Scientist: The target is a DUF7734 domain-containing protein from Cyanophyceae, possibly just one domain of it: MRALPWPLALERYSQDHPQEVLRVEVESEGESDLVLIYRGYSSSLRRPTPPDPEAAVIPPQARFLQLERLAAPYHPERSRVLAVYRNWGELTAWLAQEGIPVTE

The starting design is a 94-residue minibinder: NNKKLSKKTLLKIKEKQGKVLEDLFKERPEVSEKIKKNIRGTYLLMMEYAIKENVSVDELKELMKKLSAILAVHAGVDYDEAEKKFNDAIEEVQ

Predicted starting complex, target first:
Amino acid sequence: MRALPWPLALERYSQDHPQEVLRVEVESEGESDLVLIYRGYSSSLRRPTPPDPEAAVIPPQARFLQLERLAAPYHPERSRVLAVYRNWGELTAWLAQEGIPVTE
Amino acid sequence: NNKKLSKKTLLKIKEKQGKVLEDLFKERPEVSEKIKKNIRGTYLLMMEYAIKENVSVDELKELMKKLSAILAVHAGVDYDEAEKKFNDAIEEVQ
Repeated sequence: MRALPWPLALERYSQDHPQEVLRVEVESEGESDLVLIYRGYSSSLRRPTPPDPEAAVIPPQARFLQLERLAAPYHPERSRVLAVYRNWGELTAWLAQEGIPVTE
Repeated sequence: NNKKLSKKTLLKIKEKQGKVLEDLFKERPEVSEKIKKNIRGTYLLMMEYAIKENVSVDELKELMKKLSAILAVHAGVDYDEAEKKFNDAIEEVQ
């Protein structure tokens, strides 16, 4: 499998795991954002999601901060956390274990 | 070739799907207006894109899967329920 940019790798994982919701914290242009990924679709709580499939929800220059894997259905105040990945090394190791190589 | 939808047909679908969206929100009064506004904005952008690009039925259904996923994670809507209702609105116009 060809290596993917990390936001696409998360969408790939999510597409194959409809029982999970991914909650990812990113930083872009000095601001943090919380992006949810479910059934392969990313969305932001801060702004409307672009409809064009080529428009990125997570900007290409965004910095990965943290990922939580949650059990679906999503409950923002009572999330059932399955796993937490707190840095790039943990994220990429987990995705590699899932067979999803990430580009640097 | 997947059948492309006319602007007239897409506007009719938009009206019916807009009603579906508002009915789903009525069932979930605990969802904040900020979240509802965000989702309405996303829906409107999707329909503007669909009309501008003369999307096919299959392309519109893919947009509705995306909207249904957004509703599920941000508003607690059942994904399968939302997808079915949006697709039913497409079929009602056809």

Where do they meet?

Colleague: The site spans target strand residues V21, L36, Y38, Y41 and S43, and loop residues R39, S44 through P53, and Y74. Binder helix 2 lies along target T49 to P53, helix 3 covers the strands, and Y79 on helix 4 meets target Y38 and R39. All structures and binding effects here come from computation, not experiment.

Scientist: What do L44E and L45F do in binder helix 2?

Colleague: Together they are predicted to weaken binding. Position 44 has no lasting target contact either way. F45 touches target P51 as the leucine does, but binder M46 and Y49 lose that proline, and T42 loses its hydrogen bond to the target T49 backbone. The larger ring may nudge the helix off the loop.

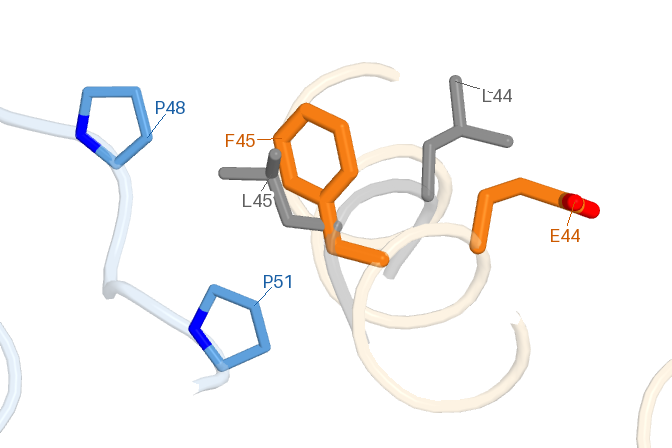
Binder L45F and L44E with target P48 and P51, showing old side chains in gray, new ones in orange and target residues in blue. These views use one predicted model apiece and draw its polar contacts as dashes; the discussion ignores those that don't recur across predictions.

Scientist: How about A72G in helix 3 with Y79Q in helix 4?

Colleague: Predicted binding weakens. Glycine gives up the methyl group resting against target Y38, and glutamine only grazes Y38 and R39, where the tyrosine sits snugly. Binder K65 also loses target Y41. Leaving Y38 less covered is a plausible cause, though neither replacement is isolated.

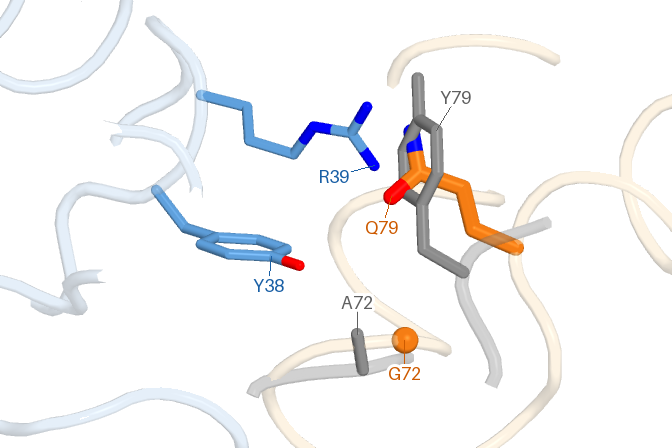
Binder Y79Q and A72G beside target Y38 and R39.

Scientist: And K34S in helix 2 with A89V in helix 4?

Colleague: This pair is predicted to strengthen binding, and both are carried forward in the best design so far. Neither position touches the target steadily, before or after, so the contacts don't explain the gain.

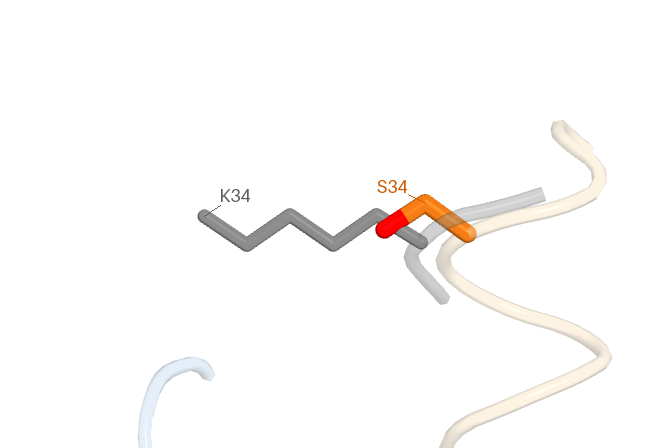
Binder K34S, with no target residue near enough to draw.

Scientist: What happens on adding T42K, Y49W, A69F and A72M?

Colleague: Binding is predicted to weaken sharply. In the best design so far, T42 meets target T49, Y49 lies along target P51 to P53, and A69 and A72 meet target Y41 and Y38 respectively. The variant cannot be placed reliably, so its contacts are unknown. Every replacement adds bulk, which suggests crowding.

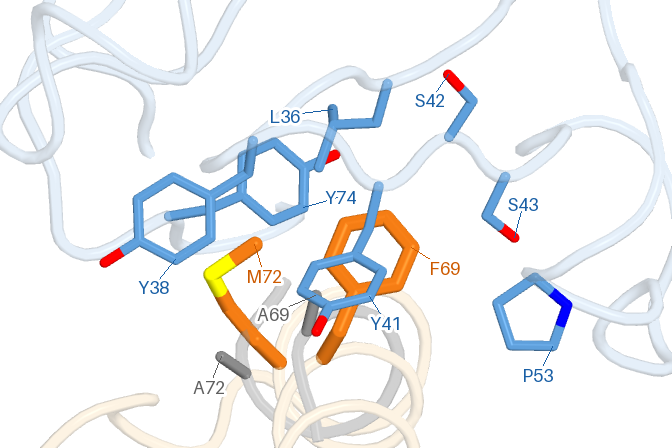
Binder A69F and A72M among target residues including L36, Y38 and Y41.

Scientist: What about T42N in helix 2 and K66F in helix 3?

Colleague: They are predicted to weaken binding greatly. N42 trades threonine's packing against target T49 for a hydrogen bond to its backbone. F66 keeps target Y41 and reaches T49, but cannot make lysine's hydrogen bond to the target P50 backbone. Binder I70 also loses T49. The new contacts apparently fail to compensate.

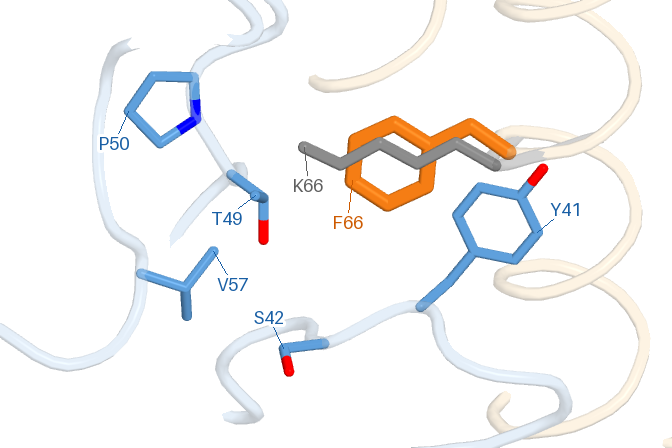
Binder K66F near target Y41, T49 and P50.

Scientist: How does Y49L fare alone?

Colleague: It is expected to weaken binding. The tyrosine on helix 2 spreads across target P51, D52 and P53, whereas leucine reaches only D52. A purely hydrophobic side chain may be a poor neighbor for that charged aspartate.

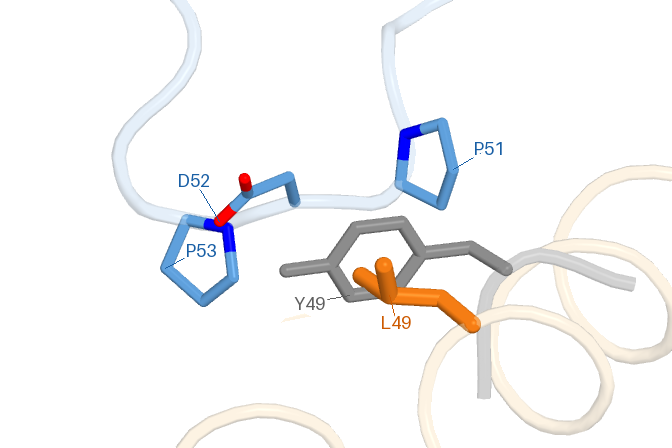
Binder Y49L beside target P51, D52 and P53.

Scientist: And Y49S at the same position?

Colleague: Predicted binding is about unchanged, and the tyrosine stays. Serine makes no lasting target contact. Binder M46 also loses target P51, I70 loses target S43, and K66 loses its bond to target P50. The contacts don't explain why this is tolerated, but the ring looks dispensable, so leucine's penalty probably involves more than its removal.

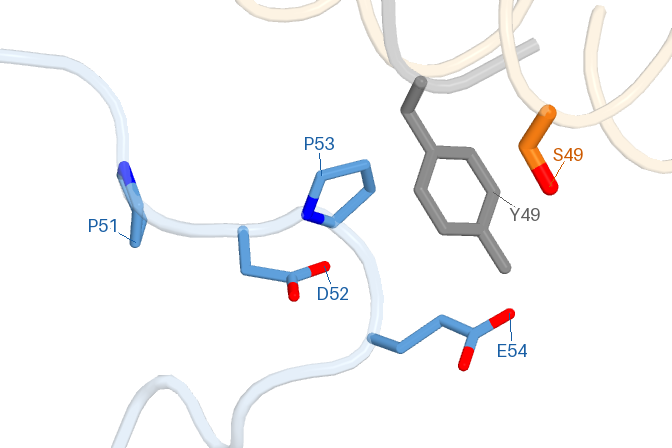
Binder Y49S with the target loop from P51 to E54.

Scientist: What does K66V do by itself?

Colleague: This replacement is predicted to weaken binding severely. Valine still touches target Y41, but the hydrogen bond to the target P50 backbone is gone. Lysine can lay its long carbon chain against a ring while its amine reaches a carbonyl. Since Y49S loses that bond without a clear cost, valine's shorter reach or poorer fit in a helix may matter too.

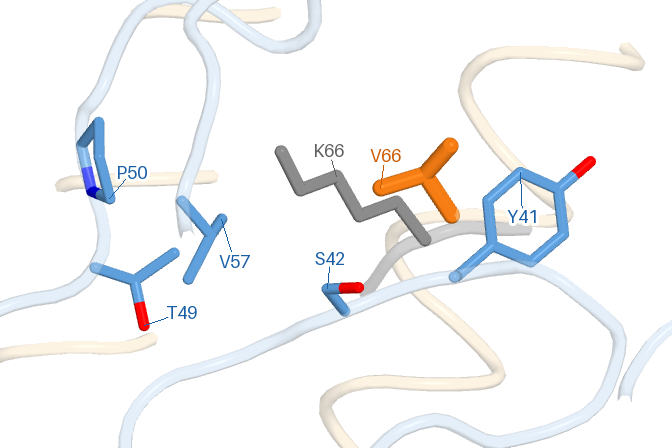
Binder K66V near target Y41, T49 and P50.

Scientist: Suppose L45V, Y49W, K66L and A69G come together?

Colleague: The prediction is much weaker binding. Binder L45 and Y49 normally meet the loop around target P51, while K66 and A69 meet target Y41. No trustworthy arrangement emerges for the variant. Leucine lacks lysine's amine and glycine can loosen a helix, but the individual effects can't be separated.

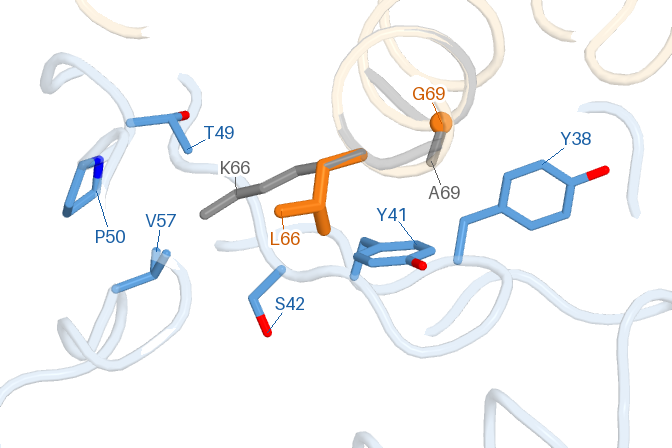
Binder K66L and A69G, overlaid on the earlier design's pose, near target Y38, Y41 and P50.

Scientist: What about L63I and A69I, both in helix 3?

Colleague: Modelled binding weakens greatly. Beforehand, L63 just brushes target P51 and A69 sits against target Y41; afterward, the binder's placement is uncertain. A branched isoleucine may not fit where alanine's methyl does, though L63I could contribute.

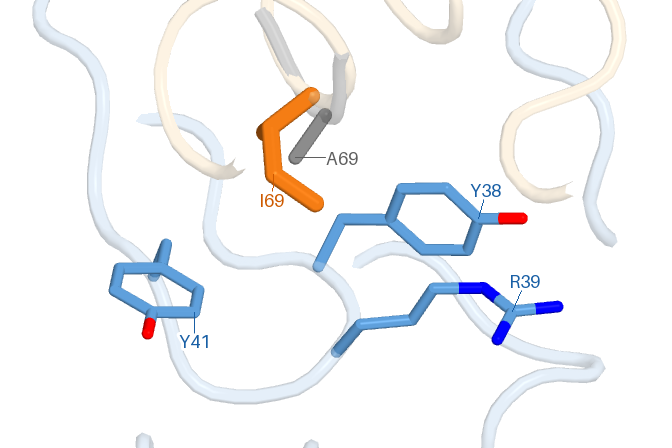
Binder A69I beside target Y38, R39 and Y41.

Scientist: How does the variant with L24F, R28N, M47I and V93A do?

Colleague: It is predicted to strengthen binding greatly and becomes the best design so far, with all four carried forward. They sit in helix 1, a loop, helix 2 and helix 4 respectively, and none holds a target contact before or after. They might adjust the binder's own fold, but the contacts offer no explanation.

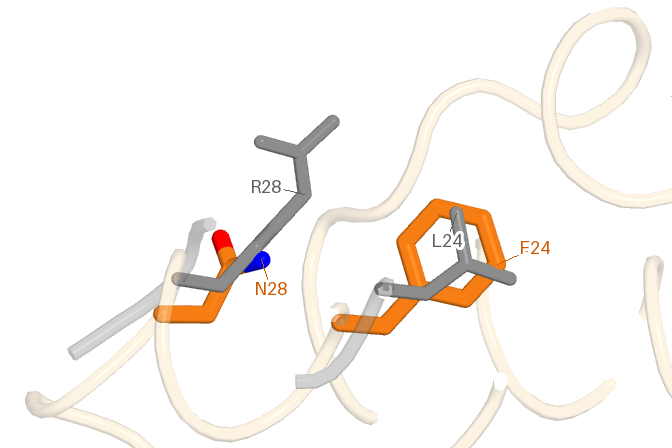
Binder L24F and R28N, with no target residue near enough to draw.

Scientist: On that background, what do N38E and K66F do?

Colleague: They are predicted to weaken binding sharply. In the best design so far, N38 on helix 2 hydrogen-bonds to the target R47 backbone, while K66 bonds to the target P50 backbone and leans on Y41. The variant's contacts can't be assigned with confidence. Neither new side chain ordinarily donates a hydrogen bond, which may leave the loop poorly held.

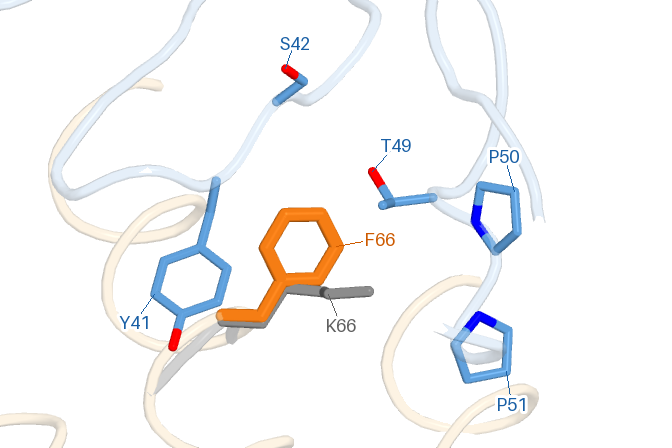
Binder K66F, overlaid on the earlier design's pose, near target Y41, P50 and P51.

Scientist: And N38I, L45F, A72V and V73I together?

Colleague: A large loss of binding is predicted. Isoleucine cannot make N38's side-chain bond to target R47. The others enlarge residues already in contact: binder L45 at target P51, A72 at target Y38, and V73 among target V21, L36, Y38 and Y74. Overfilling is plausible, but there is no dependable structure of the complex to check.

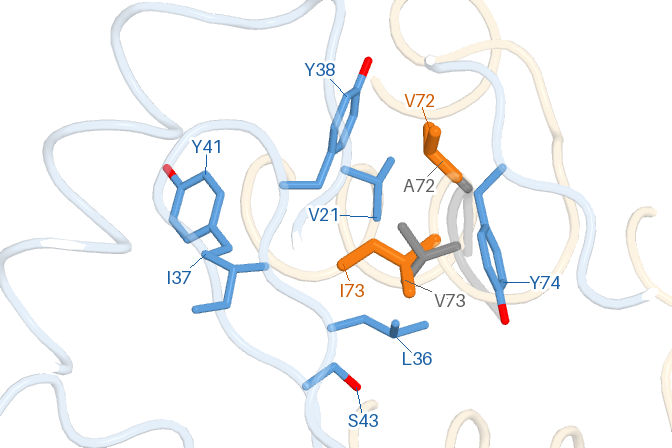
Binder V73I and A72V near target V21, L36, Y38 and Y74.

Scientist: What comes of T42Y, L45Y, Y49V and E62T?

Colleague: Binding is expected to weaken substantially. Y42 touches target T49 without threonine's hydrogen bond. Y45 reaches target P53 as well as P51, but V49 leaves the loop, and T62 only skims target Y41, to which glutamate hydrogen-bonds. Binder N38 loses its bond to target R47, and M46 and L63 lose target P51. The added rings may disturb the fit along the loop.

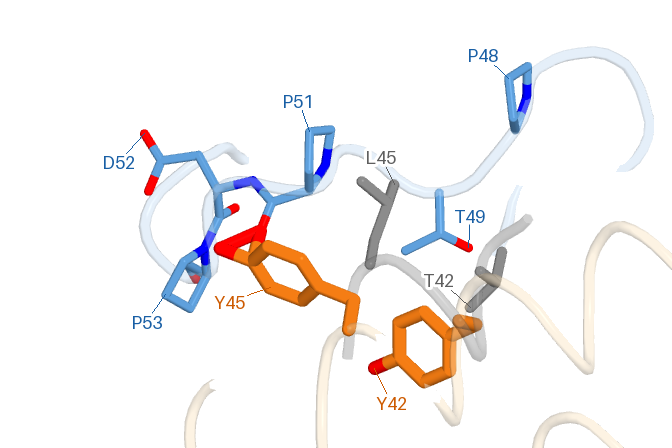
Binder L45Y and T42Y with target P48, T49 and P51 to P53.

Scientist: What does G41E do in helix 2?

Colleague: It is predicted to strengthen binding, so E41 joins the best design so far. Glycine hardly reaches target P48, whereas glutamate rests against it. The gain may come from its methylene groups meeting the proline ring, or from a steadier helix once glycine is gone. No salt bridge to the target appears.

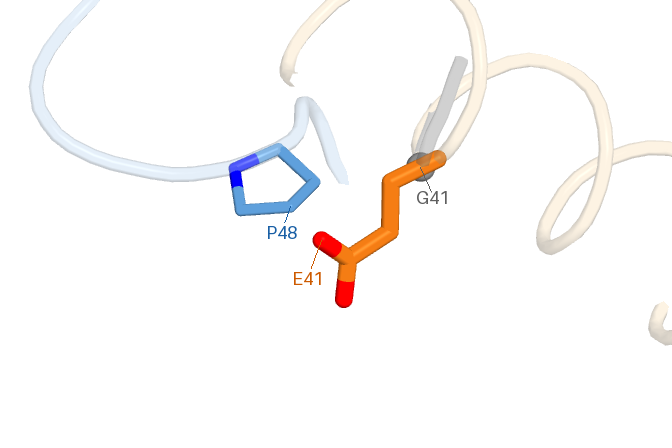
Binder G41E beside target P48.

Scientist: How about Y49F with A69I?

Colleague: Predicted binding falls steeply. F49 retains the tyrosine's contacts with target P51 and D52. I69 keeps target Y41 and adds Y38, but binder A72 and Y79 lose Y38, and binder I35 loses target L45. Isoleucine may wedge its neighbors away, although A69I never appears alone.

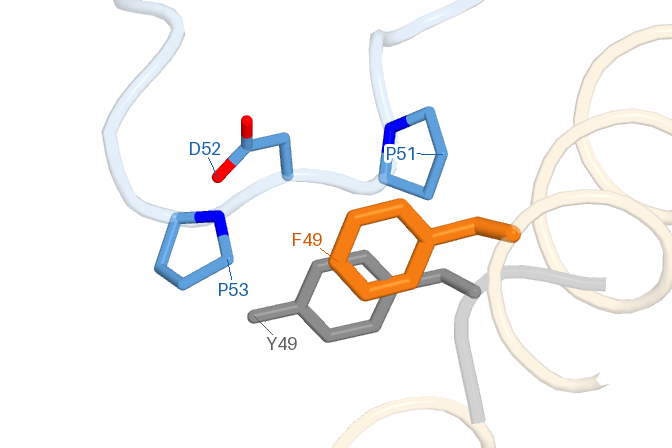
Binder Y49F beside target P51, D52 and P53.

Scientist: What about I35W, M46L, K65W and H74F?

Colleague: That variant is predicted to weaken binding greatly. W35 and W65 keep target L45 and Y41 respectively, while position 46 shifts from target P51 to P53. F74 still meets target L36 and L45, but touches S43 without histidine's hydrogen bond. Binder N38 also loses its bonds to the target L45 and R47 backbone, and E41 loses target P48. Hydrophobic bulk seems a poor substitute for those polar links.

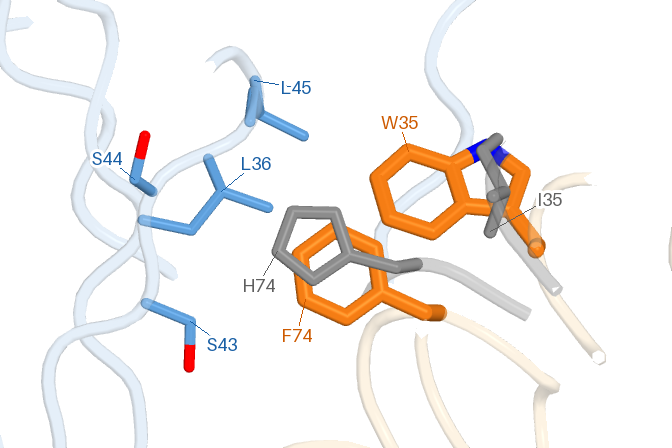
Binder H74F and I35W with target L36, S43, S44 and L45.

Scientist: And V73N in helix 3?

Colleague: Weaker binding is predicted. Valine nestles among target V21, L36, Y38 and Y74, while asparagine keeps only L36 and Y38. Binder I35 also loses target L45. A polar amide probably suits this largely hydrophobic patch poorly.

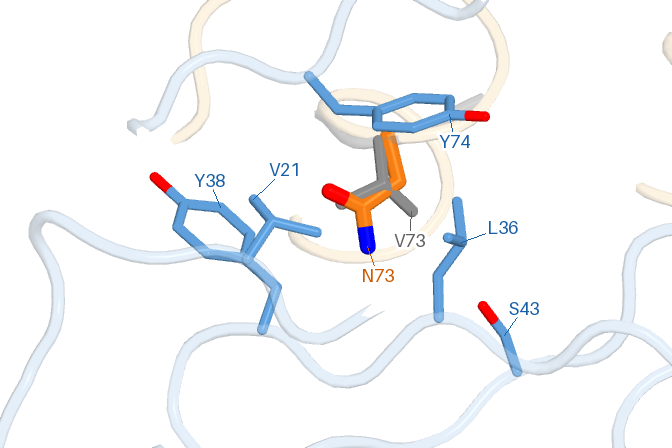
Binder V73N among target V21, L36, Y38, S43 and Y74.

Scientist: Which design is best overall?

Colleague: The one carrying L24F, R28N, K34S, G41E, M47I, A89V and V93A, which is predicted to bind much more strongly than the start and has a confidently modelled interface: NNKKLSKKTLLKIKEKQGKVLEDFFKENPEVSESIKKNIRETYLLMIEYAIKENVSVDELKELMKKLSAILAVHAGVDYDEAEKKFNDVIEEAQ

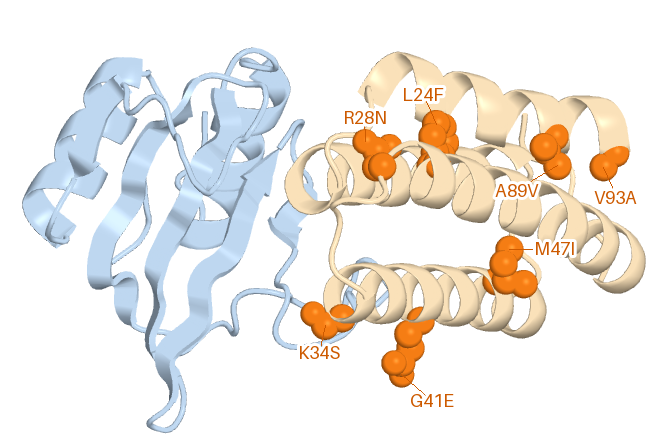
The final complex, with the target in pale blue, the binder in pale orange and side chains that differ from the start as orange spheres.

Scientist: So what does this target want from a binder?

Colleague: On helix 3, the predictions favor lysine at 66, lying against target Y41 and bonding to the backbone of P50 and P51, and a compact hydrophobic valine at 73. Single replacements support both. Combined replacements suggest keeping alanines at 69 and 72 against the target's tyrosines, Y79 over target Y38 and R39, and E62 and H74 as hydrogen-bond partners for target Y41 and S43.

On helix 2, they favor glutamate over glycine at 41, beside target P48. Less directly, they support small polar N38 and T42 bonding to the loop backbone, with binder L45 and M46 against target P51. Position 49 accepts tyrosine or serine better than leucine. Positions outside the interface deserve attention too, since the largest predicted gain arises there. The predictions argue against hydrophobic replacements for K66, a polar amide at 73 and, more tentatively, extra bulk at binder positions 45 and 69.